User: A loop tryptophan of the target, a DUF1905 domain-containing protein from Alphaproteobacteria, nestles against this nanobody's framework and CDRs.

The target sequence is MSYSFTGRLWRWQGEAPASWIFVTLPGDIAFEIKCQVADRRAWGSVAVEARIGATAWHTSLFPEKAAGSYLLPIKASVRKTENLGDGDEATIELTVKG

The starting nanobody is QVQLQESGGGLVQAGDSLRLSCAASGRTFGIYIMGWFRQAPGKEREFVAASFRGTYYADSVKGRFTISRNNAKNTVYLQMNSLKPEDTAVYYCVALALIYDEDGDPVRDYEYWGQGTQVTVSS

Folding the sequences together gives this model.
Amino acid sequence: MSYSFTGRLWRWQGEAPASWIFVTLPGDIAFEIKCQVADRRAWGSVAVEARIGATAWHTSLFPEKAAGSYLLPIKASVRKTENLGDGDEATIELTVKG
Amino acid sequence: QVQLQESGGGLVQAGDSLRLSCAASGRTFGIYIMGWFRQAPGKEREFVAASFRGTYYADSVKGRFTISRNNAKNTVYLQMNSLKPEDTAVYYCVALALIYDEDGDPVRDYEYWGQGTQVTVSS
Repeated sequence: MSYSFTGRLWRWQGEAPASWIFVTLPGDIAFEIKCQVADRRAWGSVAVEARIGATAWHTSLFPEKAAGSYLLPIKASVRKTENLGDGDEATIELTVKG
Repeated sequence: QVQLQESGGGLVQAGDSLRLSCAASGRTFGIYIMGWFRQAPGKEREFVAASFRGTYYADSVKGRFTISRNNAKNTVYLQMNSLKPEDTAVYYCVALALIYDEDGDPVRDYEYWGQGTQVTVSS
């Protein structure tokens, strides 16, 4: 199942082994994904292929229970290729994997 | 790579309390969620409680169960009060640990399960 949305990149302020940047999924898309995967996994991350522009990569959506959503990491190499940073907006295509 | 060991289960009467513990050992770096699931005979596993930037509970246990966590000991606890016969189950500790790429970005997680501890609540 595939989804498309525009999201704002934001920098993780907590503990991390590197400088992390995420996009928070819109709540309606997060709900649909939660429903799609509910019977396949107890909880945890959802494997996805993400695309910004011509650049696709494999990653996961990580649960953000306080917001009732998921966080999508925008990996460093993708940000460099697409010239994106903290505060920028990007249109993201997601394909949920297994 | 991560081992989870539950303790504290047993046989009690309705209305009693129990406290479950789960200690994580091994390569515990990256554990970001710890929590509990349970499975009654003939039923599917069901979510009970989780600790991740806050606490979360299944509706069936809200107000009766409390999850807490000691990060220094990599240990999560489940205080179970006002136990009912329908709480009878094997209780499993679960932990999710992040996996990072070469640049340190998260790419997936792994799900680790304990062997379970039996809780039996008699009428």

With each chain numbered sequentially, what surrounds that tryptophan?

Advisor: All structures and binding outcomes here are computed predictions, not laboratory measurements. Target W43 meets binder I33, F37, F47, A50, V94 and L96, while CDR3 covers target W20, F22 and F62.

User: Binder G104, in CDR3, hydrogen-bonds through its backbone to target W20. What does G104F do?

Advisor: Predicted affinity increases, making this the working design. The bond remains, and both F104 and binder F29 now rest on target P17. Aromatic rings stack well on proline, which may explain the gain.

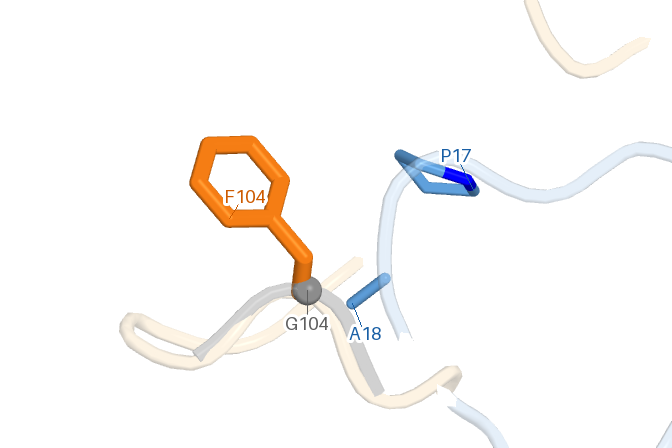
G104F beside target P17 and A18, with the old side chain gray, the new orange and target residues blue. Dashes in these pictures mark polar contacts in a single prediction; the text counts only contacts that most of the models share.

User: Next is I33E/Y56V. I33 in CDR1 touches target W43, while Y56 in CDR2 lies on target K65 and bonds to A66's backbone.

Advisor: Predicted binding is improved, and both swaps are kept. The pose shifts: E33 hydrogen-bonds to the backbone of target K65 and A66, V56 lies against both, and binder F29 and G30 reach target E15. A carboxylate suits backbone amides at the start of a helix, though neither swap can take sole credit.

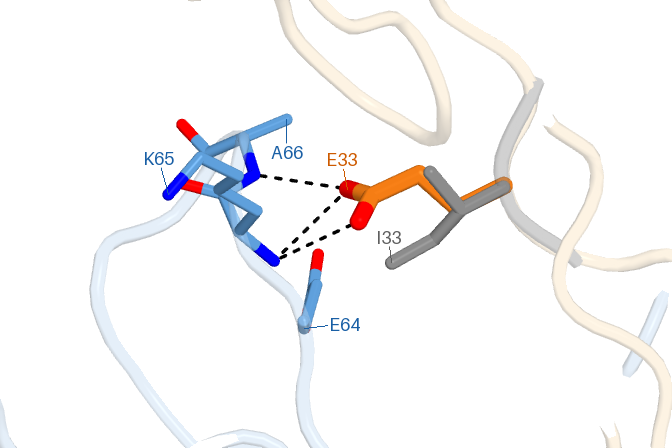
I33E near target E64, K65 and A66, with the old binder overlaid on the new pose.

User: And E33I/V56Y/D103S? It reverses those swaps beside target K65 and A66 and changes CDR3's D103, which has no lasting contact.

Advisor: Predicted affinity is much lower, so the working design stands. I33 returns to target W43, and binder Y32 loses its bond to target P63. The reversals probably disturb this edge of the interface, although D103S may contribute.

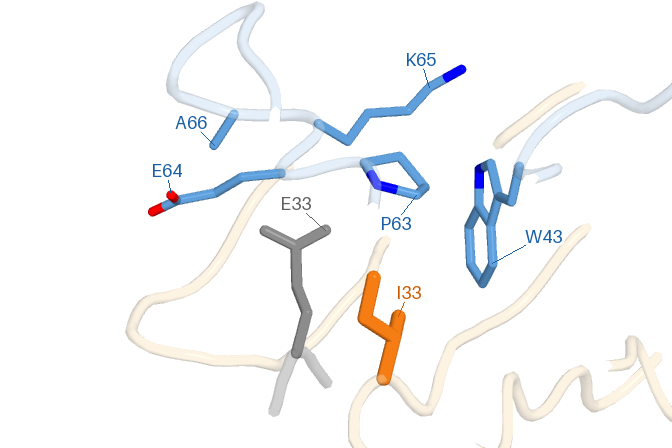
E33I with target W43 and P63 through A66.

User: What about F29H/P106M? F29 in CDR1 touches target E15, and P106 in CDR3 sits among target W20, F22, F62 and P73.

Advisor: This variant is expected to be a far weaker binder and is dropped. H29 only grazes the target, M106 finds no stable contact, and binder F104 leaves target P17. Losing proline's rigidity may loosen CDR3.

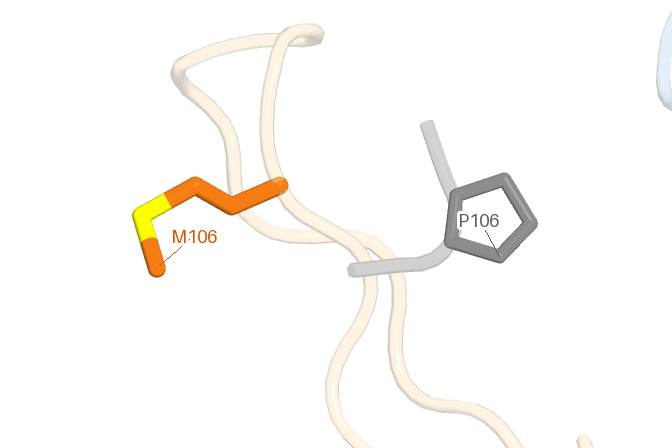
P106M, with the old binder overlaid on the new pose and no target residue near enough to draw.

User: Binder F104 now covers target P17 and A18. How does F104Y fare?

Advisor: Predicted binding is essentially unchanged, and F104 stays. Tyrosine makes the same contacts, suggesting that the ring matters and the hydroxyl adds little.

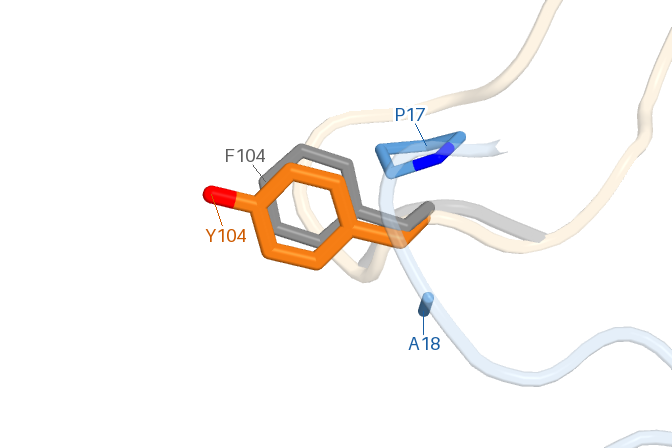
F104Y next to target P17 and A18.

User: In CDR3, D109 touches target F62, and Y110 has no regular partner. What follows from D109V/Y110T?

Advisor: Predicted affinity holds about level, so neither is adopted. V109 contacts target S45 and F62, while T110 remains unengaged. Neither the charge nor the ring seems essential.

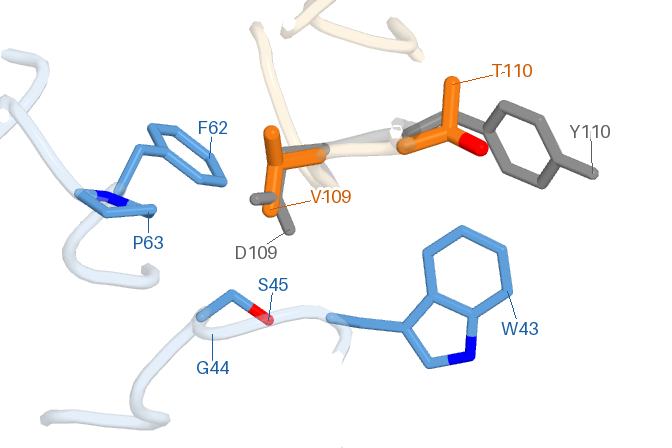
D109V/Y110T near target W43, G44, S45, F62 and P63.

User: Binder E33 bonds to the backbone of target K65 and A66. What happens with E33M?

Advisor: Predicted binding is about the same, and E33 is retained. The pose shifts, placing M33 on target W43 and binder R53 on target W12. New nonpolar packing may offset the lost bonds, so glutamate is not the only workable choice.

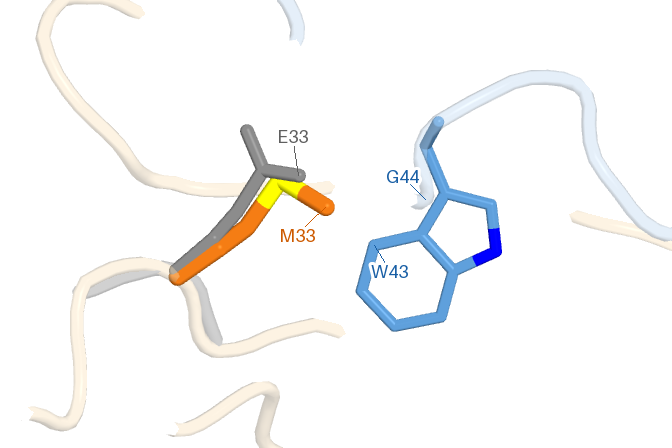
E33M by target W43 and G44, with the old binder overlaid on the new pose.

User: Consider I31W/F52I. I31 in CDR1 brushes target W12, while F52 in CDR2 fits against target W10, W12, E64 and L71.

Advisor: Predicted affinity decreases sharply, and the pair is discarded. The binder moves, leaving W31 without a steady partner and I52 just skimming target P63 and K65. Isoleucine probably cannot replace a flat ring against tryptophans, though the bulky W31 could also interfere.

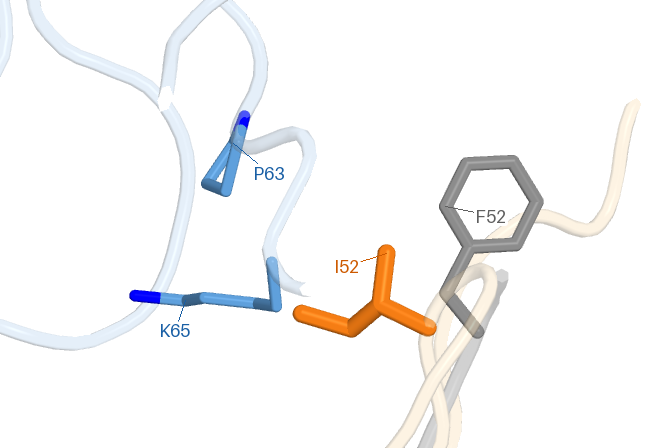
F52I near target P63 and K65, with the old binder overlaid on the new pose.

User: How about T55K/Y100F/D105E? T55 in CDR2 grazes target A66. In CDR3, Y100 lies on target P17 and W20, and D105 on target K75.

Advisor: Predicted affinity scarcely moves, so the working design stays. K55 remains peripheral, F100 keeps the same partners, and E105 adds a bond to target A76's backbone. Preserving the ring and the acid likely preserves the fit.

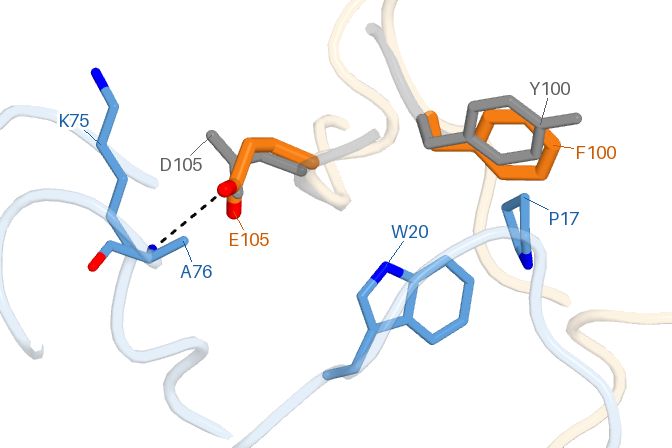
Y100F/D105E with target P17, W20, K75 and A76.

User: Y32 in CDR1 contacts target W12, P63 and L71, and hydrogen-bonds to P63's backbone. What does Y32F do?

Advisor: It is predicted to impair binding, so Y32 remains. Of those partners, F32 keeps only W12. The hydroxyl's bond apparently holds the ring in place.

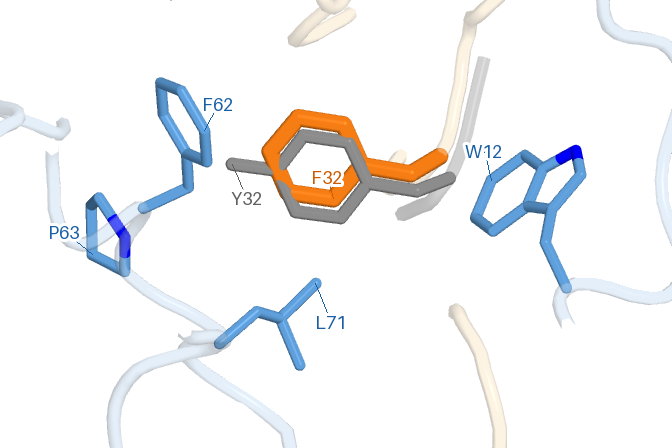
Y32F among target W12, F62, P63 and L71.

User: Then there is E33Q/G54P/D109E. E33 bonds to target K65 and A66, G54 in CDR2 barely reaches A66, and D109 touches target F62.

Advisor: Predicted binding is greatly reduced, and all are rejected. No reliable pose emerges, so contacts cannot explain it. Proline might distort CDR2, but no swap is isolated.

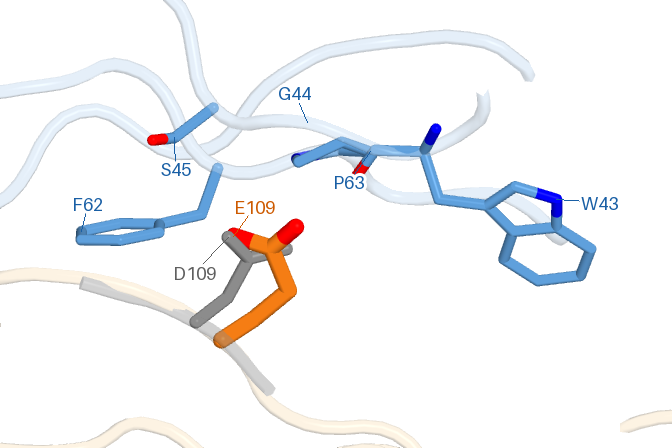
D109E near target W43, G44, S45, F62 and P63.

User: And F29N/Y32W/P106V? F29 meets target E15, Y32 bonds to target P63, and P106 sits against the aromatic patch around target W20.

Advisor: Predicted affinity is far lower, and the variant is set aside. In a shifted pose, N29 disengages, W32 moves to target W20, and V106 retains only W20 and F62. Losing the tyrosine hydroxyl and the proline ring could both matter.

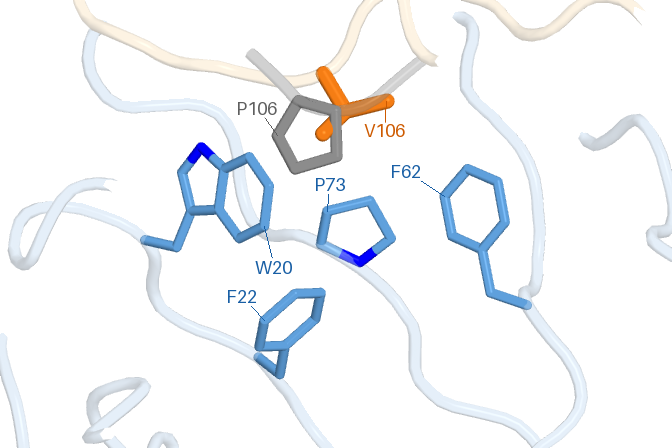
P106V with target W20, F22, F62 and P73.

User: What if only P106 changes, through P106A? Its partners are target W20, F22, F62 and P73.

Advisor: Predicted affinity decreases steeply, so proline stays. A106 makes no persistent contact, and binder F104 loses target A18. Since variants with methionine or valine here also fare poorly, proline's shape and backbone restraint seem more important than hydrophobicity alone.

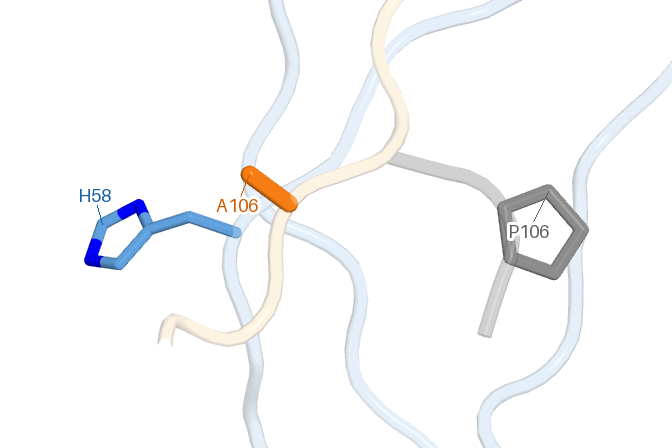
P106A near target H58, with the old binder overlaid on the new pose.

User: G30 in CDR1 shares a backbone hydrogen bond with target E15. What comes of G30K?

Advisor: It is expected to be a weaker binder, and G30 is kept. K30 forms no lasting contact, even with that acid, and binder F29 loses E15 too. The loop may need glycine's flexibility.

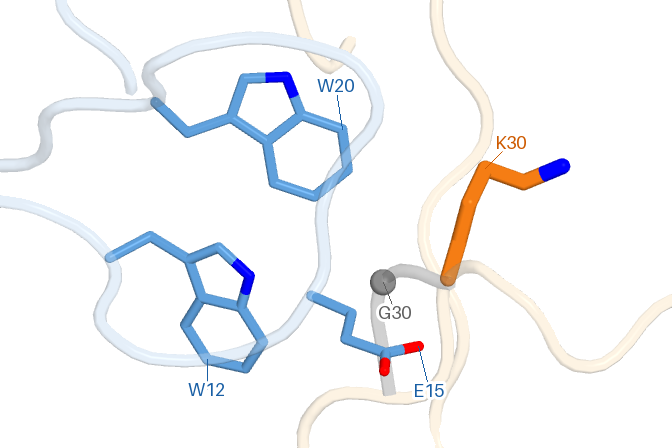
G30K near target W12, E15 and W20.

User: What about I31T/L98S/D109G? I31 brushes target W12, L98 in CDR3 lies against target W20, F22 and F62, and D109 also meets F62.

Advisor: These swaps are predicted to impair binding severely and are not kept. With no dependable pose, the cause is uncertain. A small polar serine would plausibly cover the aromatic patch poorly.

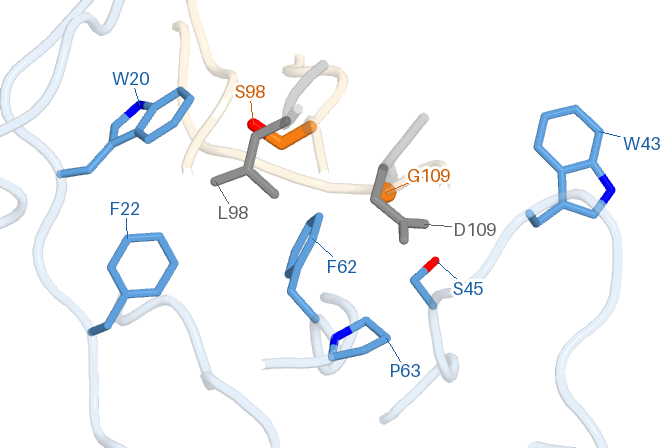
L98S/D109G with target W20, F22, W43, S45, F62 and P63.

User: And F29G/Y100H/D109V? F29 touches target E15, Y100 target P17 and W20, and D109 target F62.

Advisor: Predicted affinity is higher, and this becomes the working design. G29 only skims the target, H100 keeps W20, and V109 rests on F62. Binder D105 gains a salt bridge to target K75, while binder G30 loses its bond to E15. Valine suits an aromatic neighbor, but its earlier variant is neutral, and the contacts do not clearly explain the gain.

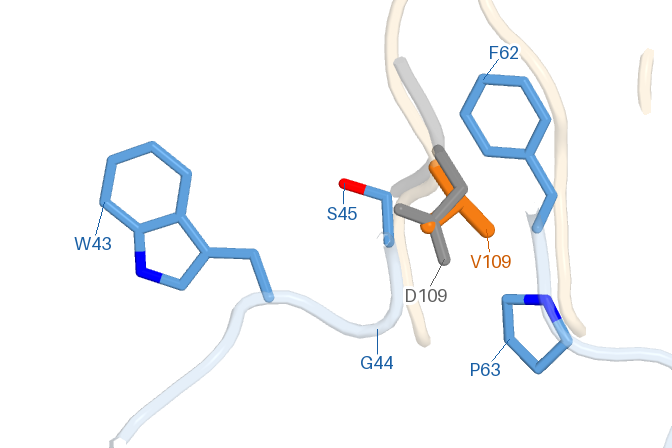
D109V near target W43, G44, S45, F62 and P63.

User: Which design is best overall?

Advisor: That last variant, carrying F29G/I33E/Y56V/Y100H/G104F/D109V. Its predicted affinity is much higher than the starting nanobody's, although the modelled interface is only moderately confident.

Its sequence is QVQLQESGGGLVQAGDSLRLSCAASGRTGGIYEMGWFRQAPGKEREFVAASFRGTVYADSVKGRFTISRNNAKNTVYLQMNSLKPEDTAVYYCVALALIHDEDFDPVRVYEYWGQGTQVTVSS

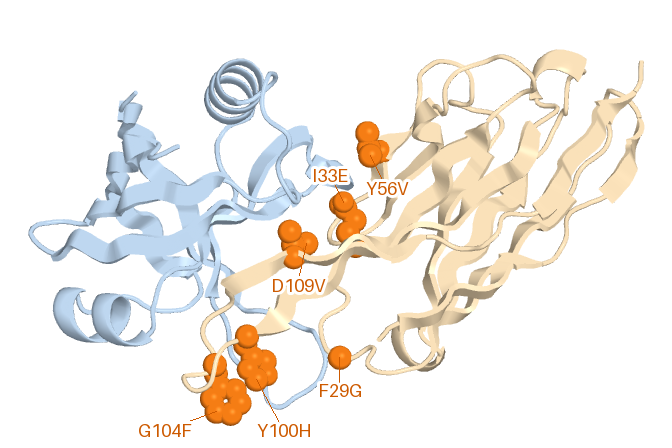
The final complex, with the target pale blue, the binder pale orange and side chains changed from the start as orange spheres.

User: So what does this target want from a binder?

Advisor: The predictions favor covering the target's aromatic patches: binder P106 and a nonpolar L98 against W20 and F62, and aromatic F52 against W10 and W12. They favor phenylalanine or tyrosine at binder 104 over target P17, and tyrosine at 32 to bond with target P63. Binder E33, alongside the small V56, engages the backbone of target K65 and A66, though methionine serves about as well in another pose. Binder acids at 105 and 111 pair with target K75 and K65.

The predictions argue against replacing P106, removing Y32's hydroxyl or putting lysine at binder 30. They also disfavor shrinking F52 or L98 and placing proline at 54, though that evidence comes only from combined swaps.